# Designing a minibinder for an ArsR family regulator

The target is an ArsR family transcriptional regulator from Alphaproteobacteria.

Target sequence: MTEGFRDFTAESRRVFILRLLVEDGGSLNESVIFRGSEHGFSKRTTRDEIRADLDLLRERGCVTEEWFKGKLRVVSITDRGTDAAQGKIFVAGVEQSRWEDR

Starting binder sequence: ELESLFKRDFKILFGKGNDPLYDKFERIFSKELDEAGLKDPEDKYIFRNLAADKFQDLLDEDEIDEETFEKALKKVGKDTIKEVRE

Modelled complex:
């Protein structure tokens, strides 16, 4: 029943995350991604939403992750993720749109 | 390298041009790290990010005013040392 449901807000948030990574050196820890999304996407953004987004982006090949001492997830964008951030490719669960500021 | 990485992270967390707040973070957090004996660069980086994140939560809840900023940073620092040691 819910397999065909799309959450357009979440898809927009995910492309925002990829763009944040591109703009800020390609690697950010999870807390920074959360706060960057809260400031730049929506004040209502939650940590659980960001965790689910990062899991989805990893599953889709858009990011990789490393855990520092099991306490801090550091997320790095891939070439596929960069292409998705720029709207060059379609990735399921990620909004495809032209990046106007780039 | 990890120290300059936190400075970049701080600007995302609290905005560019917030040097006075960054200076308070560094002064108080460096003291907490020294007192705890945490010397490993990764532990320091983890500490700074977790502590800054906690402090941001307090700001979002309007639980900090200007008179209590340094007390809040000290408390967050001590709480975060416990978390890093877990």
């Amino acid at each position: 029943m819910t397999e065909g449901f799309r959450d357009f807000t979440a898809e927009s948030r995910r492309v925002f995350i990829l763009r944040l990574l591109v703009e800020d050196g390609g690697s950010l820890n999870e807390s920074v991604i959360f706060r960057g999304s809260e400031h730049g996407f929506s004040k209502r953004t939650t940590r659980d939403e960001i965790r689910a987004d990062l899991d989805l982006l990893r599953e889709r090949g858009c990011v990789t992750e490393e855990w520092f001492k099991g306490k801090l997830r550091v997320v790095s964008i891939t070439d596929r993720g960069t292409d998705a951030a720029q709207g060059k490719i379609f990735v399921a669960g990620v909004e495809q749109s032209r990046w106007e500021d780039r | 390298e990890l120290e300059s990485l936190f400075k970049r992270d701080f600007k995302i967390l609290f905005g560019k041009g917030n040097d006075p707040l960054y200076d308070k973070f560094e002064r108080i957090f460096s003291k907490e790290l020294d007192e705890a004996g945490l010397k490993d660069p990764e532990d320091k980086y983890i500490f700074r990010n977790l502590a800054a994140d906690k402090f941001q939560d307090l700001l979002d809840e309007d639980e900090i005013d200007e008179e209590t900023f340094e007390k809040a940073l000290k408390k967050v620092g001590k709480d975060t040392i416990k978390e890093v040691r877990e």

Every complex here is a computed model, and every binding outcome is a prediction rather than a measurement.

## D40→Y + D53→Y + E86→Q

Which direction does predicted binding move with D40→Y + D53→Y + E86→Q in the starting binder?

Steeply downward. In the starting design, loop residue D40 forms a salt bridge with target K69, D53 on helix 3 pairs with target R35 and R47, and terminal E86 only grazes target K71. The mutant has no reliable placement. Losing acids that face basic residues is a plausible cause, though no substitution is isolated.

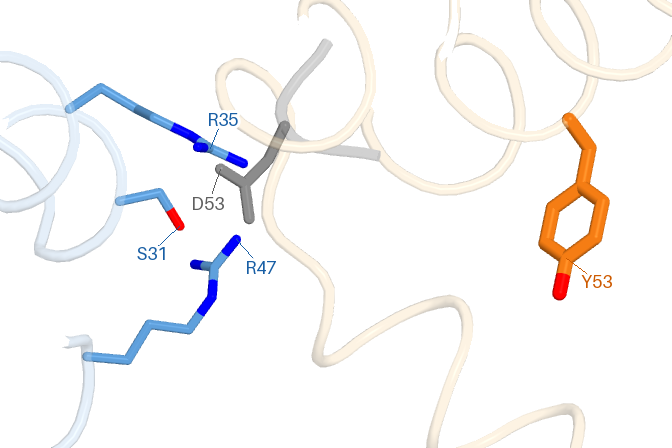
D53→Y overlaid on the starting pose near target S31, R35 and R47, with the old side chain gray, the new one orange and target residues blue. Dashes in these pictures mark polar contacts in a single prediction; the text counts only contacts that most of the models share.

## D9→S + Q56→E

Does D9→S + Q56→E improve predicted binding?

No, it's roughly neutral. On helix 1, D9 rests against target V32, which serine hardly reaches. On helix 3, E56 keeps glutamine's packing against target R35 and adds a salt bridge to it, plus a hydrogen bond to target H39. However, binder D57 and D60 lose salt bridges, so gains and losses may cancel. The starting design remains the running best.

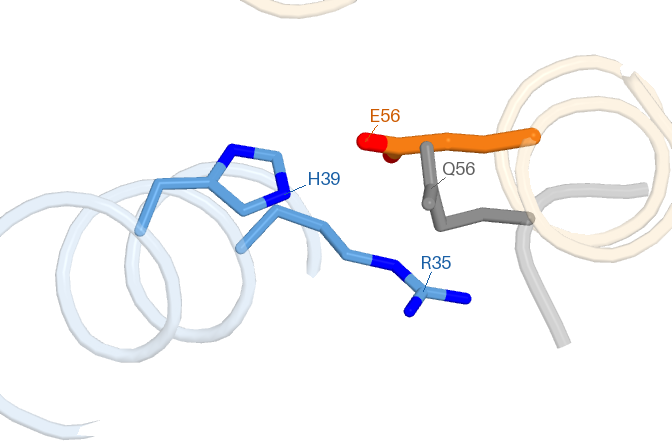
Q56→E with target R35 and H39.

## L13→K + D53→M

If the running best acquires L13→K + D53→M, which way would predicted binding move?

Far downward, most likely, and the model cannot dock the mutant convincingly. L13 on helix 1 packs against target V32 and R35, so lysine would bring positive charge close to an arginine. Methionine cannot replace D53's salt bridges. Either substitution could be responsible.

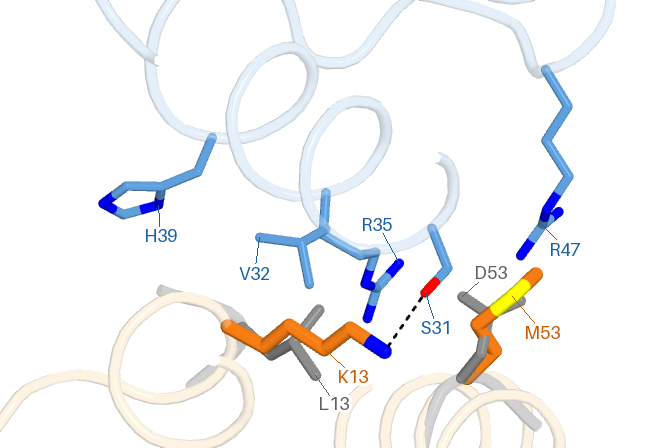
L13→K and D53→M with target S31, V32, R35, H39 and R47.

## D9→F

Is the predicted effect of D9→F on affinity enhancing, neutral or detrimental?

Enhancing. Aspartate packs only against target V32, whereas phenylalanine also reaches S27, L28 and N29. Binder D53 gains a hydrogen bond to target S31 as well. A large nonpolar ring probably covers this partly hydrophobic patch better than a small polar side chain can. This mutant becomes the running best.

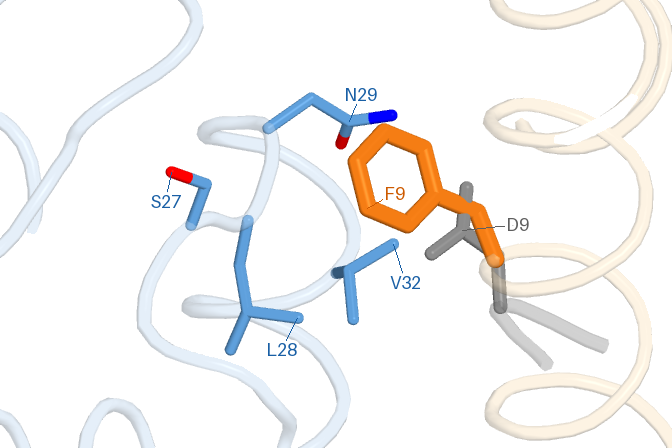
D9→F with target S27, L28, N29 and V32.

## L50→I

In which direction is L50→I expected to shift affinity?

Neither; affinity is likely about the same. L50 on helix 3 just brushes target K71, and isoleucine makes no lasting contact. A nonpolar residue of the same size seems acceptable here, but the substitution is not kept.

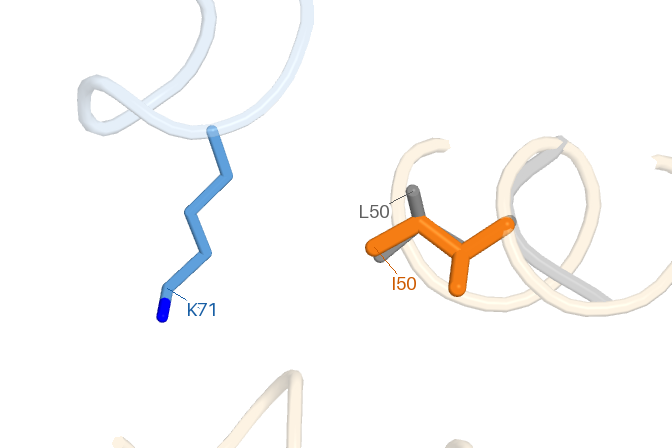
L50→I with target K71.

## I12→V + I46→V

Rate I12→V + I46→V for predicted binding: helps, hurts or neutral?

It helps. On helix 1, V12 retains isoleucine's packing against target D24 and V32. On helix 3, V46 keeps target F68, K69 and K71 and adds L72. Slightly smaller branched side chains may let the surfaces sit closer, although their separate effects are unknown. Both join the running best.

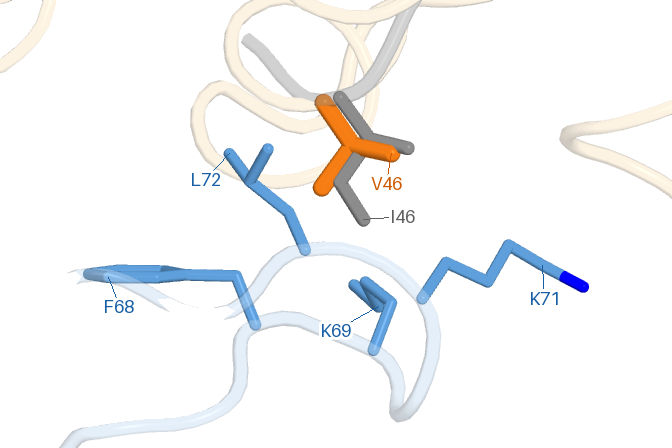
I46→V with target F68, K69, K71 and L72.

## D43→E + D53→Q

Which way does modeled binding move with D43→E + D53→Q?

Downward. D43 on helix 3 forms a salt bridge with target K69, while the longer glutamate merely packs against it. Q53 keeps aspartate's hydrogen bond to target S31 but loses its links to R35 and R47. Weaker charge pairing at either site could explain the decline, and the running best stands.

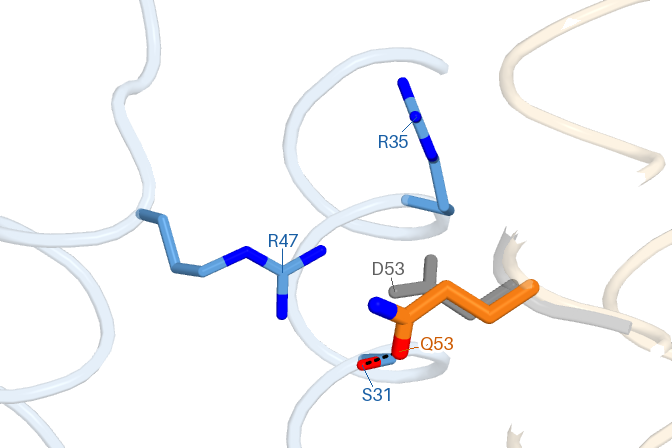
D53→Q with target S31, R35 and R47.

## K11→N + L50→F + Q56→Y

Does K11→N + L50→F + Q56→Y improve predicted binding?

No, it makes binding much worse, with no trustworthy complex. In the running best, K11 on helix 1 has no stable target contact, L50 skims target K71, and Q56 lies against target R35. The new rings may crowd helix 3, but this mutant cannot separate the substitutions.

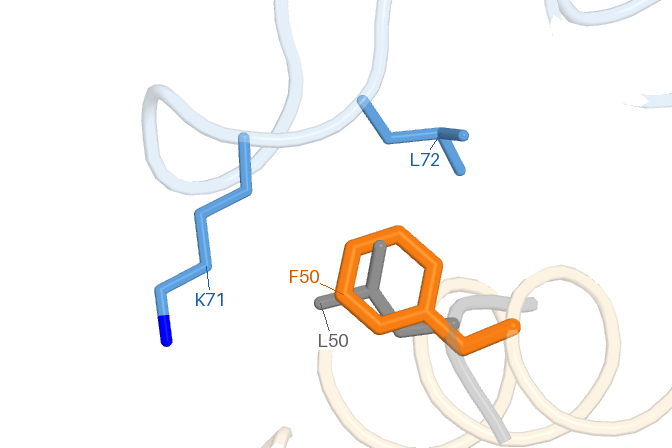
L50→F with target K71 and L72.

## L50→F

Suppose the running best acquires only L50→F: where would predicted binding go?

Sharply downward, most likely. Where leucine grazes target K71, phenylalanine packs against target L72. Meanwhile, binder V46 loses target K71, and binder D53 loses a backbone hydrogen bond with target R35. Since isoleucine is tolerated, the ring's bulk probably disturbs how helix 3 sits.

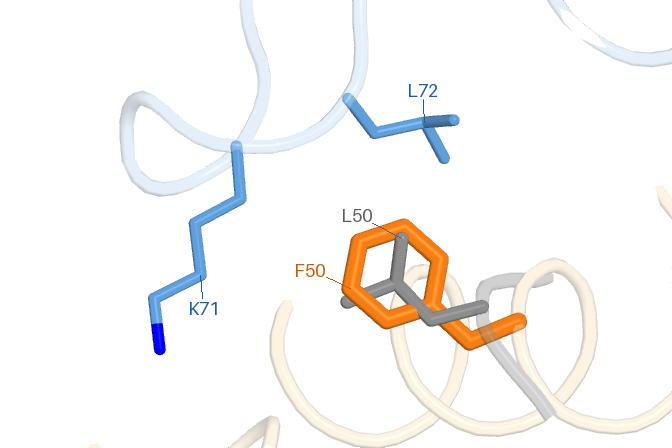
L50→F with target K71 and L72.

## L2→F + Q56→M

How would you classify the predicted effect of L2→F + Q56→M: enhancing, neutral or detrimental?

Strongly detrimental. L2 on helix 1 packs against target F68, a contact that phenylalanine loses. M56 still lies against target R35. Binder F10 and F14 find new contacts, but binder R8 loses its hydrogen bonds to the backbone of target D24 and S27. This suggests that helix 1 shifts, and either substitution could be the cause.

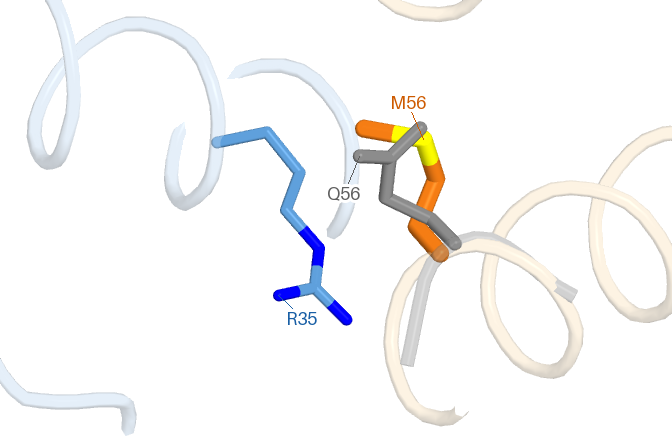
Q56→M with target R35.

## K39→S + Y45→F + E61→K

Predict the direction in which K39→S + Y45→F + E61→K shifts affinity.

Upward; affinity likely rises. Loop position 39 and helix 3 position 61 have no lasting target contact before or after. F45 on helix 3 packs against target F68, L72 and V74, just as tyrosine does. Dropping the hydroxyl may suit this nonpolar patch, but the contacts do not explain the gain or assign credit. All three enter the running best.

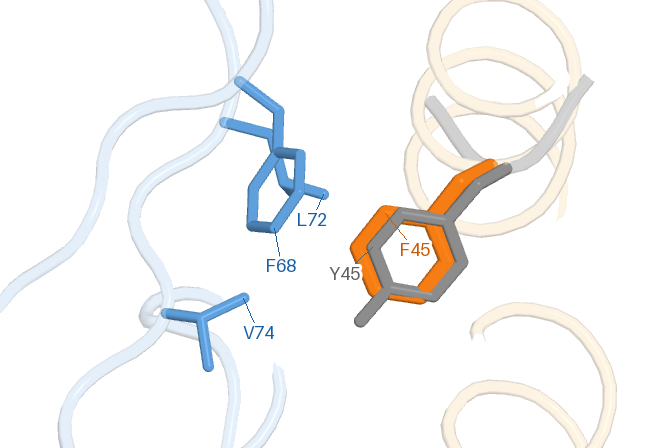
Y45→F with target F68, L72 and V74.

## R8→Q + D43→R + D53→N

Is R8→Q + D43→R + D53→N predicted to help, hurt or be neutral?

It hurts greatly, leaving the binder without a dependable position. The mutant replaces R8, which hydrogen bonds to the backbone of target D24 and S27. It also puts a positive charge opposite target K69 and removes the acid facing target R35 and R47. Any of these could contribute.

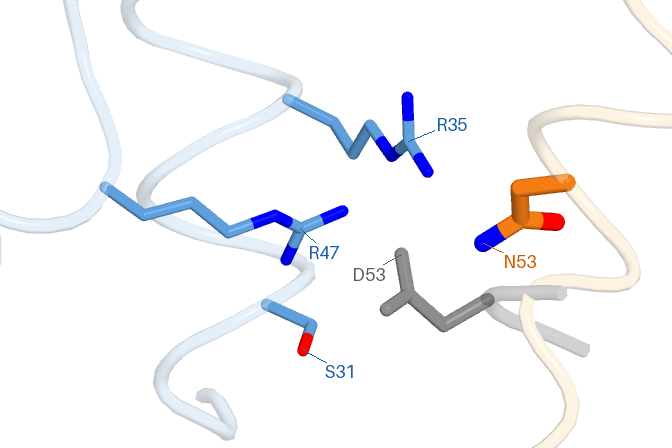
D53→N overlaid on the running best's pose, with target S31, R35 and R47.

## L50→F + Q56→Y

Which direction does computed binding move with L50→F + Q56→Y?

Far downward, and no convincing binding mode emerges. In the running best, L50 has no steady target contact and Q56 packs against target R35. L50→F alone is already very costly in the earlier mutant, so tyrosine's share remains unknown.

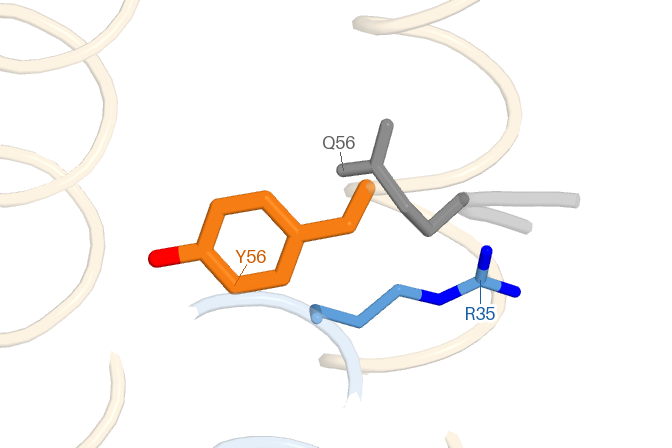
Q56→Y with target R35.

## N49→D

Does N49→D improve modeled binding?

No, it makes binding worse. N49 on helix 3 hydrogen bonds to target N29 and packs against target L72. Aspartate keeps both contacts and adds a hydrogen bond to target S31, while binder D53 loses its own bond to that serine. The bond may simply be traded, at the cost of partly burying a charge near another acid.

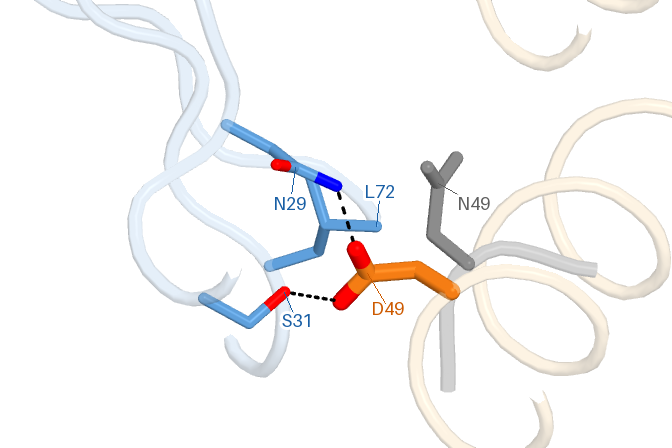
N49→D with target N29, S31 and L72.

## Q56→L

Were the running best to acquire Q56→L, which way would predicted binding move?

A long way downward, most likely. Leucine packs against target R35 as glutamine does, but farther away binder L2 loses target F68 and binder R8 loses its hold on target D24 and G25. Position 56 seems to prefer a flexible polar side chain beside the arginine, consistent with the earlier mutants carrying glutamate, methionine or tyrosine.

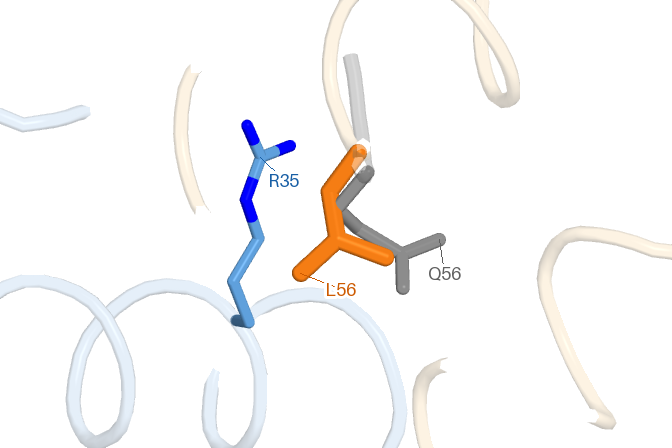
Q56→L with target R35.

## V46→A

Classify the expected effect of V46→A on affinity: enhancing, neutral or detrimental?

Severely detrimental, with no credible placement on the target. V46 nestles among target F68, K69, K71 and L72. Isoleucine and valine can both occupy this site, but alanine is probably too small to fill it.

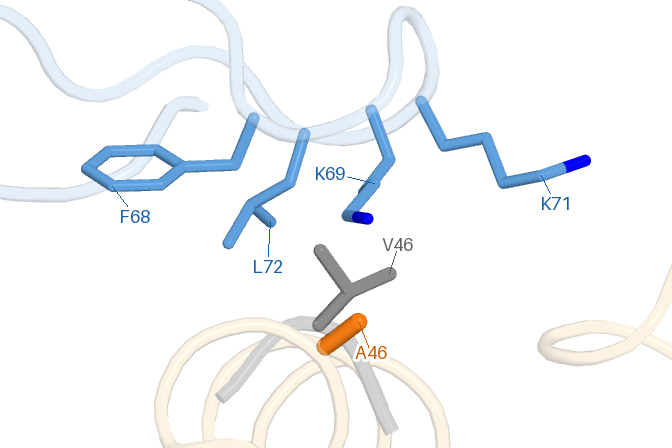
V46→A overlaid on the running best's pose, with target F68, K69, K71 and L72.

## F47→S

Which way is F47→S predicted to shift affinity?

Downward; affinity likely drops steeply, and the docking becomes uncertain. F47 on helix 3 has no persistent target contact, so interface contacts do not explain this. Its ring may support the binder's own fold in a way that serine cannot.

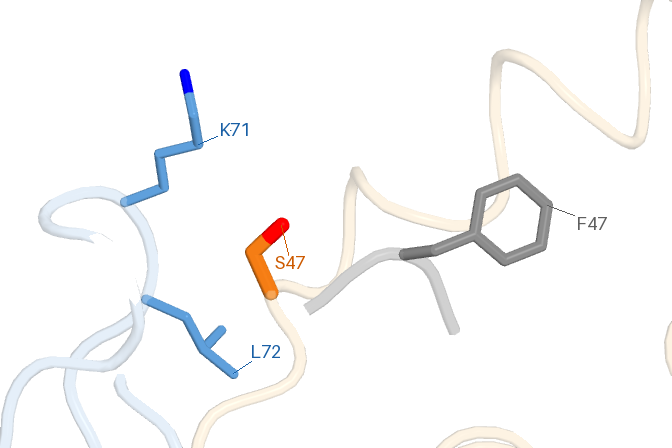
F47→S overlaid on the running best's pose, with target K71 and L72.

## F45→A

Rate the predicted effect of F45→A: helps, hurts or neutral?

It hurts badly. Alanine loses the ring's packing against target F68, L72 and V74, and binder F9 also loses target S27 and L28. An aromatic residue at 45 appears both to cover the hydrophobic patch and to help keep helix 1 seated.

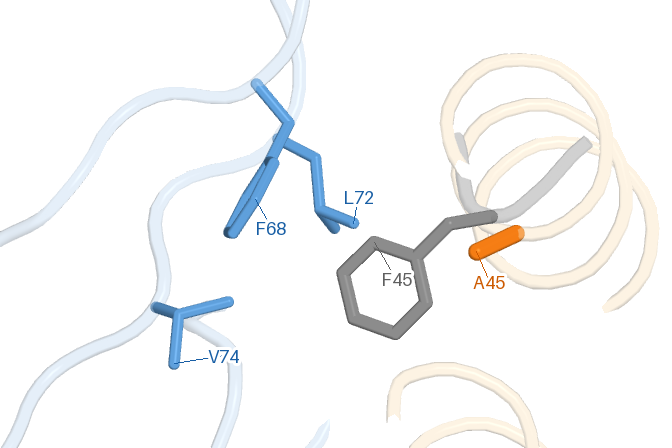
F45→A with target F68, L72 and V74.

## E42→P

Where does predicted binding move with E42→P?

Sharply downward, and the model settles on no reliable complex. E42, early in helix 3, packs against target F68. Proline may lose that contact or constrain the backbone leading into binder F45 and V46.

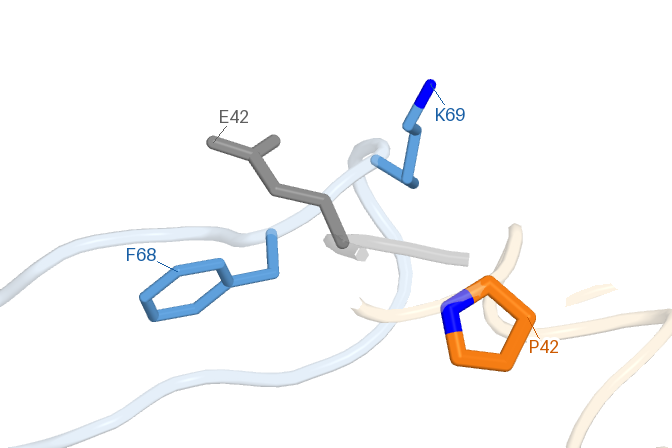
E42→P overlaid on the running best's pose, with target F68 and K69.

## What the predictions favor

The overall best design carries D9→F + I12→V + K39→S + Y45→F + I46→V + E61→K. It is predicted to bind far better than the starting design, with a confidently modeled interface.

Final binder sequence: ELESLFKRFFKVLFGKGNDPLYDKFERIFSKELDEAGLSDPEDKFVFRNLAADKFQDLLDKDEIDEETFEKALKKVGKDTIKEVRE

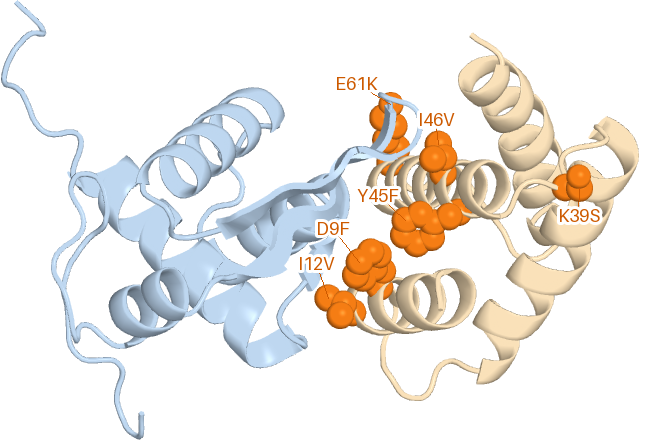
The whole final complex, with the target pale blue, the binder pale orange and side chains that differ from the start as orange spheres.

The predictions favor close nonpolar packing from helices 1 and 3. Binder position 9 suits phenylalanine against target S27, L28, N29 and V74, with V12 and L13 covering target V32. Position 45 needs an aromatic ring against target F68, L72 and V74, and position 46 a branched side chain larger than alanine.

Around this packing, the models favor acids facing the target's basic residues: binder D40 and D43 at K69, D53 at R35 and R47, and D57 and D60 at R35. Every mutant replacing D53 fares worse, though each also carries other substitutions. The models also favor keeping binder R8 against the target backbone, neutral N49 beside target N29, and a polar residue such as glutamine at 56.

The substitutions to avoid, by these predictions, are alanine at binder position 45 or 46, phenylalanine at 50, aspartate at 49, leucine at 56 and proline at 42. Binder F47 is also worth preserving, even though it makes no steady contact with the target.